# Redesigning a minibinder for ribosomal protein L6

The target was ribosomal protein L6 from *Pyramimonas parkeae*.

Target sequence: MLYYKKLPLPEDISIFWEKGSWILQGPLGILKLSSLNHSEGFRIKFLTHPRNFQKFIFLMHEINDRRTQASGQTLISLFSQKILGISHGFFLNLDIRGIGYRVSIEETRLTFKLGYSHEIFLQNSPNMRFFSPKSNILSIYSIKFQELTQICERIRQFKKIEPYKGKGIRFVGEQVPIKIGKKK

Starting binder sequence: DELDRRVDSERIFKSPGISPDERRVLRAIKRELARIIRRHRRDARRGLRELDRLFRRSVRYLQRRFGPNSLKPIIVAAYFVHNAVAAVRARAQ

Predicted complex (target, then binder):
């Protein structure tokens, strides 16, 4: 039996093929989805339902086995991620905990004061927007999710969570085990 | 999480580049987001669809009124929507 999946496409997003890549255009910009290891044997079509004007991405494959199902789900996730990025983008929030710890957001760079003898600098990127919605929170925005997660992990490495007082940089809402009763 | 329940709009609006007119529109968007969250307390999937729909209309309105290259109010609106989505998802659990 054929493998197929469909993904609804918002009306304000356009998709077209160019030089081995899918180009997705939306309200917040343009994203590229390159030909991927997971796309072998897949056909991808873009259809508009004639009655209700709903656009869809159709993903099809001649073979419907477990490897095709896994690759198909990966492709759907990648398309969905690009669609969400150019629709509204992504935010990740970092909680910077520690007495005297702070981040200064400047036009060309961010400056981290994290209790070291030196400051740590992070150069601004045109693909990212940084802001502080509260005094101890650093919010990071991008339409490119993978780049967003990469920069967040890099910032977290500046000061890893200390297990006794919970000092350091964590994602907001992240549960970090804290050791109790050890006093030195 | 207390942070996920509230957005400190005063700190965001004090950022350079948000005009009084933009602030007024953003406050209206935030109020409508709160109404959607209350309206769909028991139906998270419908609430999420309505939040997405409101955001898309808000982007079009902001671009039309303040220009297609005025990205800062759009990013603030996106931030409000992300917090609203987080609130809806946390309540569904």
């Amino acid at each position: 039996m054929l493998y197929y999946k469909k993904l609804p496409l918002p009306e304000d997003i356009s998709i077209f093929w160019e030089k081995g890549s899918w180009i997705l255009q939306g309200p917040l910009g343009i994203l590229k989805l390159s030909s991927l290891n997971h796309s072998e044997g897949f056909r991808i079509k873009f259809l508009t339902h004639p009655r209700n004007f709903q656009k869809f991405i159709f993903l099809m494959h001649e073979i419907n086995d477990r490897r095709t199902q896994a690759s198909g789900q990966t492709l759907i996730s990648l398309f969905s991620q690009k669609i969400l990025g150019i629709s509204h983008g992504f935010f990740l929030n970092l909680d910077i905990r520690g007495i005297g710890y702070r981040v200064s957001i400047e036009e060309t760079r961010l400056t981290f004061k994290l209790g070291y003898s030196h400051e740590i600098f992070l150069q601004n990127s045109p693909n990212m927007r940084f802001f502080s919605p509260k005094s101890n929170i650093l919010s990071i925005y991008s339409i490119k999710f993978q780049e967003l997660t990469q920069i967040c992990e890099r910032i977290r490495q500046f000061k890893k969570i200390e297990p006794y007082k919970g000092k350091g940089i964590r994602f907001v809402g992240e549960q970090v085990p804290i050791k109790i009763g050890k006093k030195k | 999480d207390e942070l996920d329940r509230r957005v400190d709009s005063e700190r965001i609006f004090k950022s350079p580049g948000i005009s009084p007119d933009e602030r007024r529109v953003l406050r209206a968007i935030k109020r409508e987001l709160a109404r959607i969250i209350r309206r769909h307390r028991r139906d998270a999937r419908r609430g999420l669809r309505e939040l997405d729909r409101l955001f898309r209309r808000s982007v079009r309105y902001l671009q039309r009124r303040f220009g297609p290259n005025s990205l800062k109010p759009i990013i603030v609106a996106a931030y409000f929507v992300h917090n609203a989505v987080a609130a809806v998802r946390a309540r569904a659990q």

Every structure here was generated by a model, and every effect on binding was predicted from those structures rather than measured.

## R5E and K72D

The first variant combined R5E and K72D, for a predicted gain. In binder helix 4, K72 had made no steady contact, whereas D72 formed a salt bridge with target R129. Loop position 5 had no lasting contact in either form, so placing a negative charge beside the target's arginine is the likelier explanation. This variant became the incumbent, the best design so far and the base for further changes.

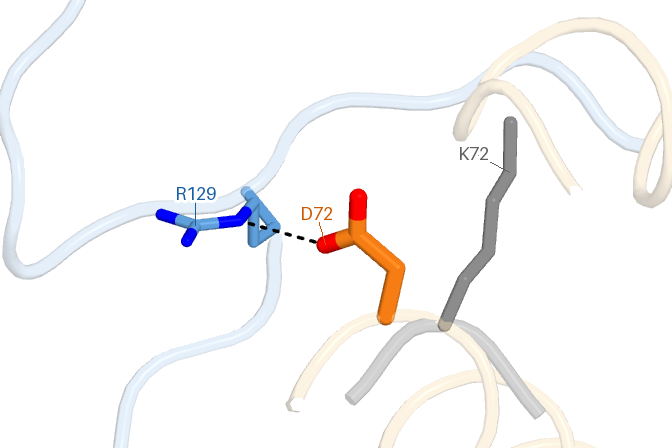
K72D beside target R129, with the old side chain gray, the new one orange and the target blue. Throughout, dashed lines are the polar contacts of just the one model drawn; the text follows the consensus of the predictions, so the two can differ.

## D8K and R11M

With D8K and R11M, predicted binding was weaker. Binder D8 had rested against target K134, and R11, in helix 1, against target S132 and K134. Neither replacement kept those contacts, and a lysine at position 8 may also have repelled K134. The incumbent stayed.

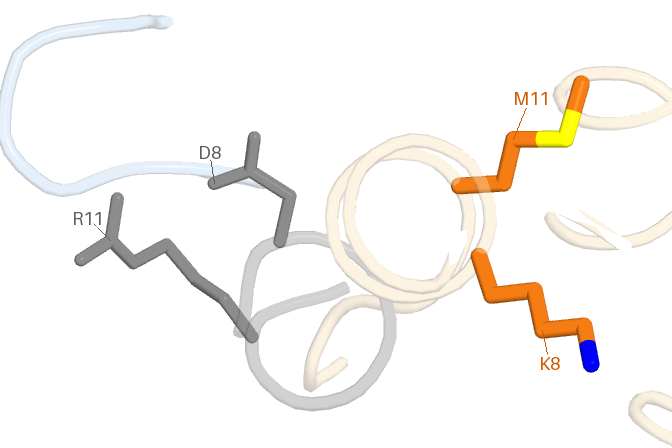
R11M and D8K, with the old binder laid onto the new pose and no target residue near enough to draw.

## F55I and Q63E

Pairing F55I with Q63E in helix 3 brought a large predicted loss. Binder F55 had leaned on target H88, while Q63 hydrogen-bonded to the backbone of target P27. Isoleucine lacks the aromatic ring and glutamate the amide hydrogen-bond donor, but the variant could not be placed reliably, leaving the cause uncertain.

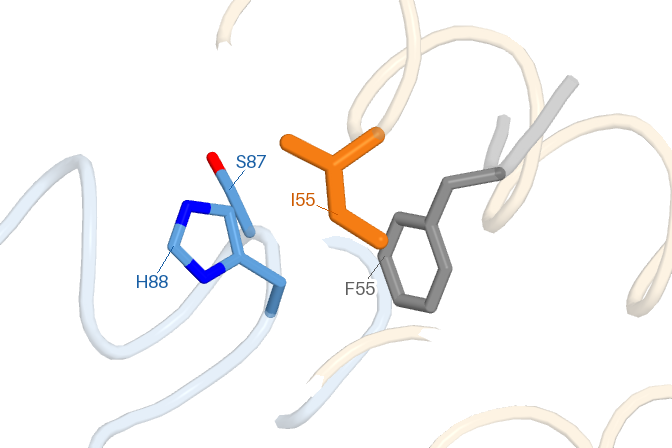
F55I with target S87 and H88.

## R11E and Y79L

Predicted binding was far weaker after R11E and Y79L. In helix 4, Y79 had covered a hydrophobic patch of target F91, F131 and P133. Leucine may have filled it poorly, while R11E reversed a charge beside target S132 and K134. No dependable binding arrangement emerged to separate the two effects.

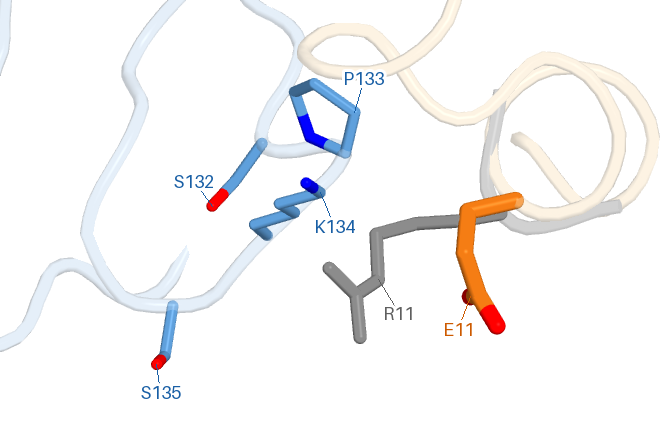
R11E beside target S132, P133, K134 and S135.

## R11M and Q63V

R11M returned alongside Q63V, and the predicted loss was large. Valine cannot reproduce the side-chain hydrogen bond from binder Q63 to target P27, and methionine had already failed to keep the contacts of binder R11. Either could have mattered, although the model found no trustworthy placement to inspect.

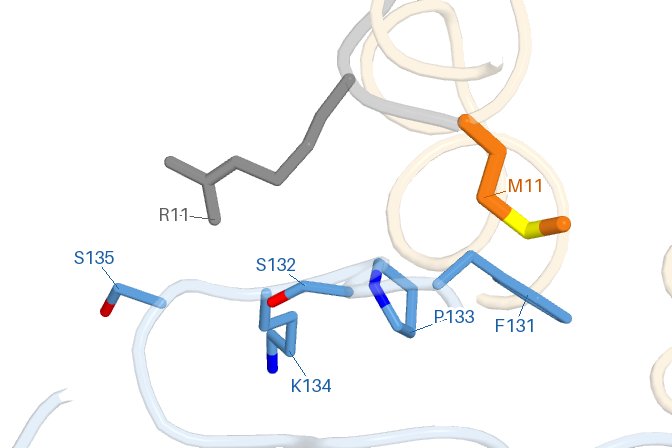
R11M with target F131 through S135, the variant laid onto the earlier design's pose.

## R11Y and F55K

R11Y and F55K together made predicted binding much weaker. They altered two separate contact sites, one at target S132 and K134 and the other at target H88. The resulting complex was too uncertain to show what either new side chain did, and both changes were dropped.

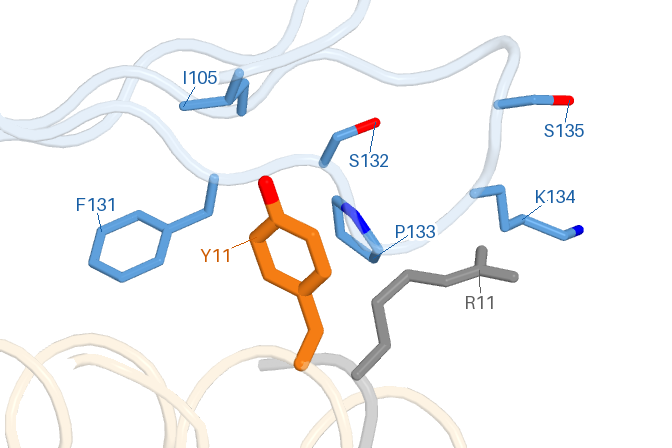
R11Y near target I105 and F131 through S135.

## P16L, F55R and S70R

Combining P16L, F55R and S70R produced a large predicted gain. Where proline had made no steady contact, L16 in helix 1 lay against target R129 and F131. Binder R55 preserved the contact with target H88 and added a hydrogen bond to the backbone of S87. Loop position 70 remained unengaged.

Nearby, binder I12 met target P133 and binder S15 bonded to the backbone of target S132, though binder R56 lost its salt bridge to target D12. Extra hydrophobic contact and hydrogen bonding plausibly outweighed that cost, but no single change can take the credit. All three entered the incumbent.

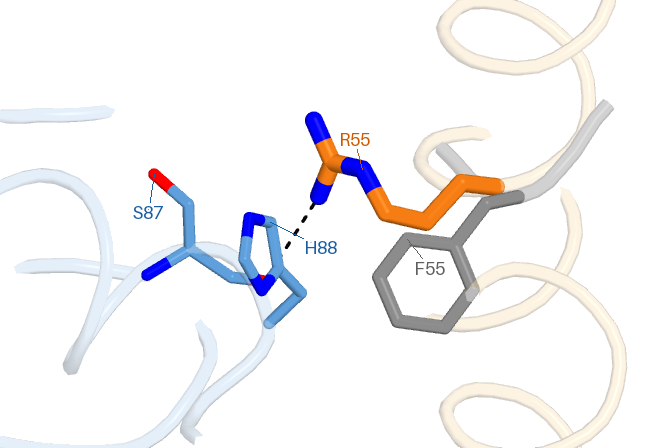
F55R with target S87 and H88.

## R56K and D72L

The variant carrying R56K and D72L showed a predicted loss. Binder R56 had formed a salt bridge with target E11, which the shorter lysine did not maintain. Binder L72 still touched target R129 but could not pair with its charge. Losing these electrostatic partners probably explains the result, and the incumbent stood.

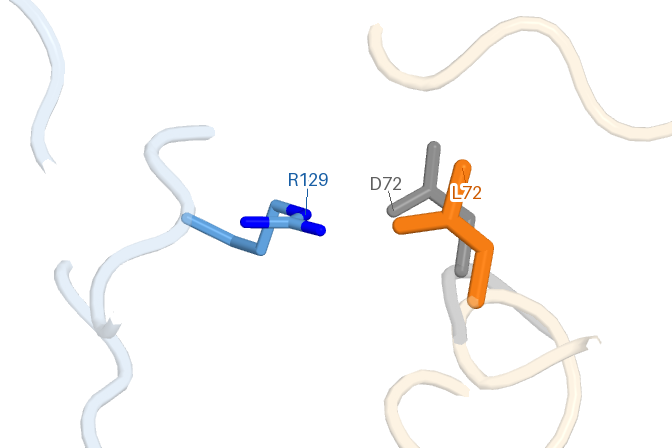
D72L beside target R129.

## S15D and D52E

Predicted binding was stronger with S15D and D52E. Binder D15 retained serine's contact with target F131 and its hydrogen bond to the S132 backbone, and also reached target I105. In helix 3, E52 hydrogen-bonded to target H88, perhaps because glutamate extends one carbon farther than the unengaged aspartate had.

Binder R55 also gained a salt bridge with target D12 and a hydrogen bond to H88, while the bond from binder Q63 to target P27 disappeared. Both changes were carried forward.

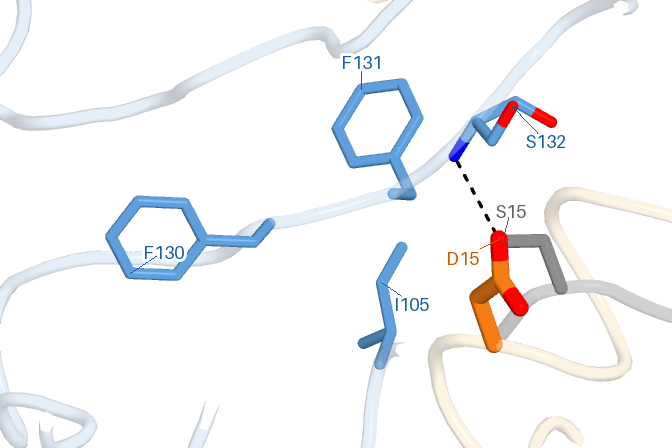
S15D among target I105, F130, F131 and S132.

## R11E, R60L and Y79A

A large predicted loss followed R11E, R60L and Y79A. In the incumbent, R11 hydrogen-bonded to target S132, R60 paired with target E11, and Y79 both covered the hydrophobic patch and bonded to target S139. Alanine would leave much of that patch bare, but with three changes and no reliable complex, the blame could not be assigned.

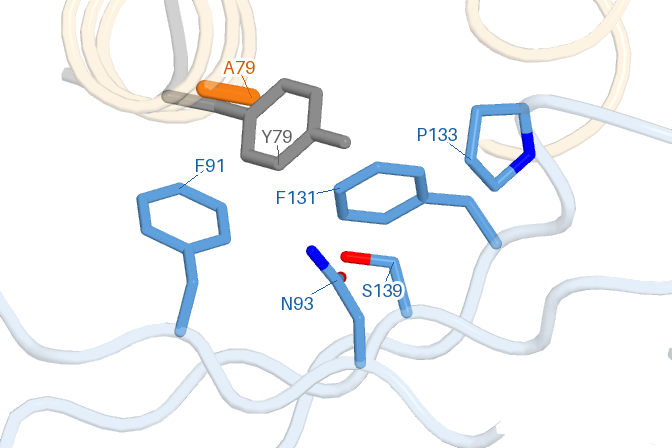
Y79A with target F91, N93, F131, P133 and S139.

## A78V and Y79Q

The neighboring changes A78V and Y79Q left predicted binding far weaker. Binder A78 had sat against target F91, whereas the bulkier valine met H88 instead. Binder Q79 still touched target F91 and F131 but lost P133 and the bond to S139. Every replacement of Y79 had now accompanied a large predicted loss, suggesting that its ring mattered, though it was never changed alone.

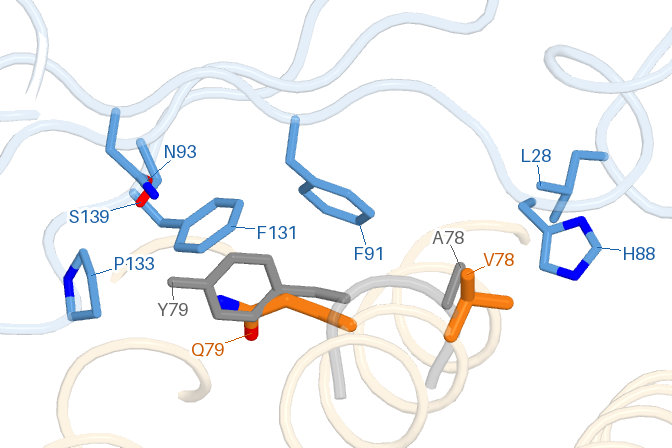
Y79Q and A78V with target residues including H88, F91, F131, P133 and S139.

## R55L and R56L

Introducing R55L and R56L weakened predicted binding. The arginines had formed salt bridges with target D12 and E11, respectively, and R55 had also hydrogen-bonded to target S87 and H88. The leucines only grazed the target, L55 at H88 and L56 at D12. Nonpolar side chains appeared to be a poor match for this acidic, polar area.

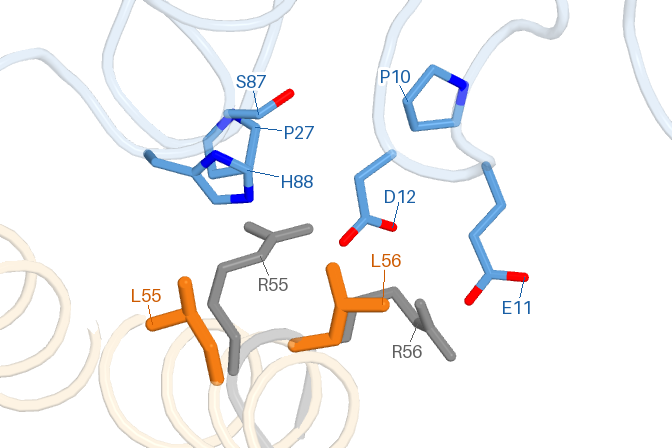
R55L and R56L with target P10, E11, D12, P27, S87 and H88.

## L3I and R11N

L3I with R11N left predicted binding about the same. Loop position 3 made no steady contact either way. Binder N11 gave up arginine's hydrogen bonds to target S132 but found the backbone of P133, while binder D8 gained a salt bridge with target K134. These exchanges may have balanced out, and the incumbent was retained.

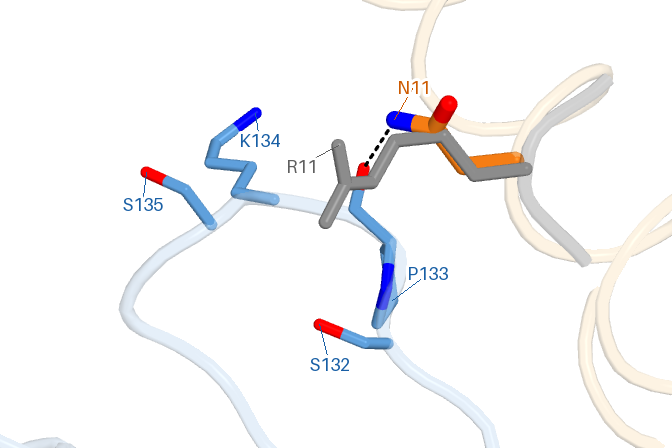
R11N beside target S132, P133, K134 and S135.

## D15L and I74R

For D15L and I74R, the outcome was a large predicted loss. The first removed a polar side chain beside target I105, F131 and S132. The second put a charge where isoleucine had met the hydrophobic target L28. Either could have been a chemical mismatch, but the model did not settle on a convincing arrangement.

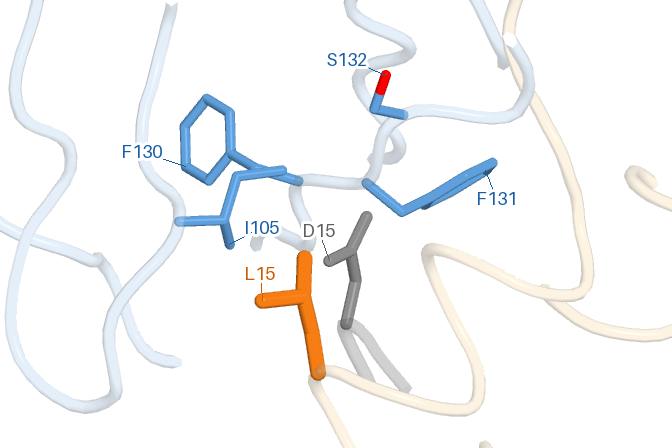
D15L with target I105, F130, F131 and S132, the variant laid onto the earlier design's pose.

## V7I and R60F

V7I and R60F made little difference to predicted binding. Binder I7 just brushed target P133, where valine had had no steady contact. Binder F60 lost arginine's salt bridge to target E11, a link that may have been dispensable because binder R56 also paired with that residue. Neither change was kept.

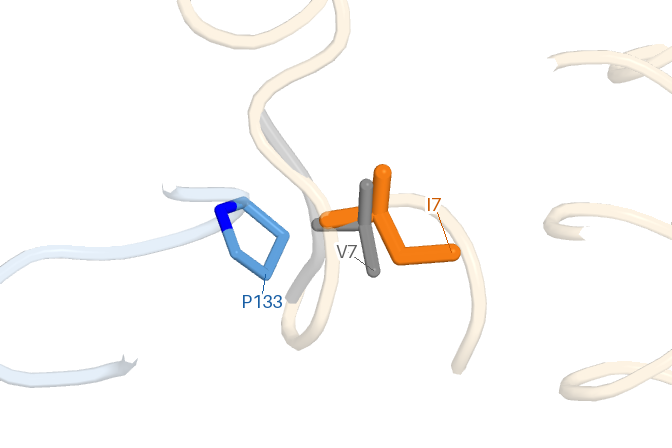
V7I near target P133.

## R11Y and I12V

Predicted binding held roughly level with R11Y and I12V. Binder Y11 stayed against target K134 without the hydrogen bonds to S132, and binder E5 picked up a backbone hydrogen bond with K134. Binder V12 preserved isoleucine's contacts with target F131 and P133, suggesting that a smaller hydrophobic residue sufficed. The incumbent remained.

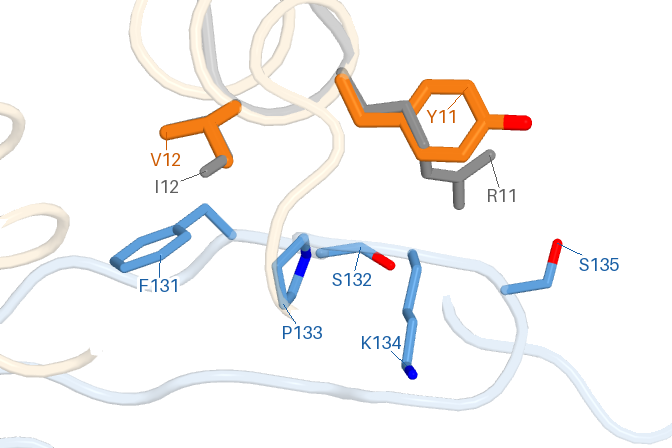
R11Y and I12V with target F131 through S135.

## L3M and I12K

L3M and I12K gave much weaker predicted binding. Position 3 again had no steady contact, while binder K12 kept target P133 but lost F131. The binder shifted, and its R11 let go of target S132 and K134. Placing a charge in a hydrophobic contact is the likelier cause, and the variant was set aside.

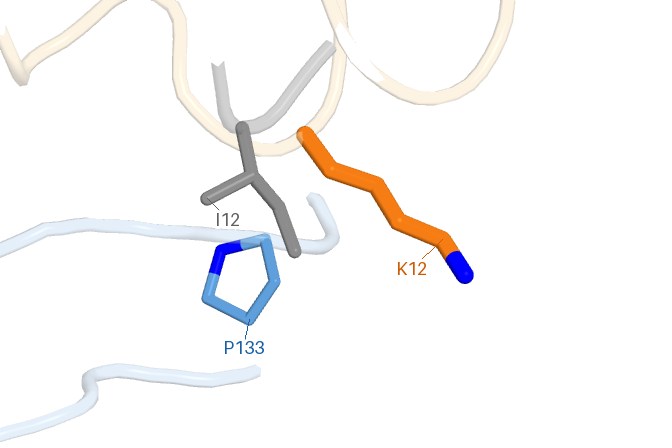
I12K beside target P133, with the old binder laid onto the new pose.

## The final design

The best design carried R5E, S15D, P16L, D52E, F55R, S70R and K72D. Its predicted binding was far stronger than the starting binder's, and its interface was modelled with confidence.

Final sequence: DELDERVDSERIFKDLGISPDERRVLRAIKRELARIIRRHRRDARRGLRELERLRRRSVRYLQRRFGPNRLDPIIVAAYFVHNAVAAVRARAQ

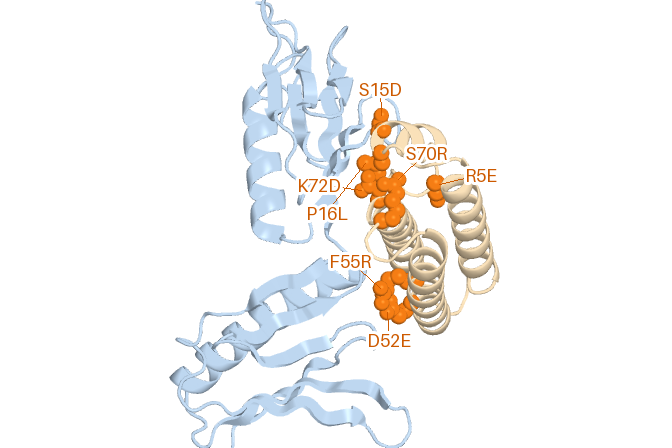
The final complex, with the target pale blue, the binder pale orange and side chains that differ from the start as orange spheres.

## What this target wants from a binder

The predictions favor hydrophobic cover over target F91, F131 and P133. On the binder, that means tyrosine at 79, isoleucine or valine at 12 and leucine at 16. Binder I75, A78 and H82 add contacts around target F91, and binder I74 meets target L28.

Around that patch, the predictions favor matched charges and hydrogen bonds: binder D72 for target R129, binder R55 and R56 for target D12 and E11, binder E52 for target H88, and binder D15 by the target's S132 backbone. Binder positions 11 and 60 looked more flexible, tolerating some replacements in the final design.

Because changes always came in groups, the warnings are inferences. The predictions argue against removing the binder's ring at 79, putting a positive charge at 12 or 74, and trading the charged contacts at 15, 55, 56 or 72 for leucine.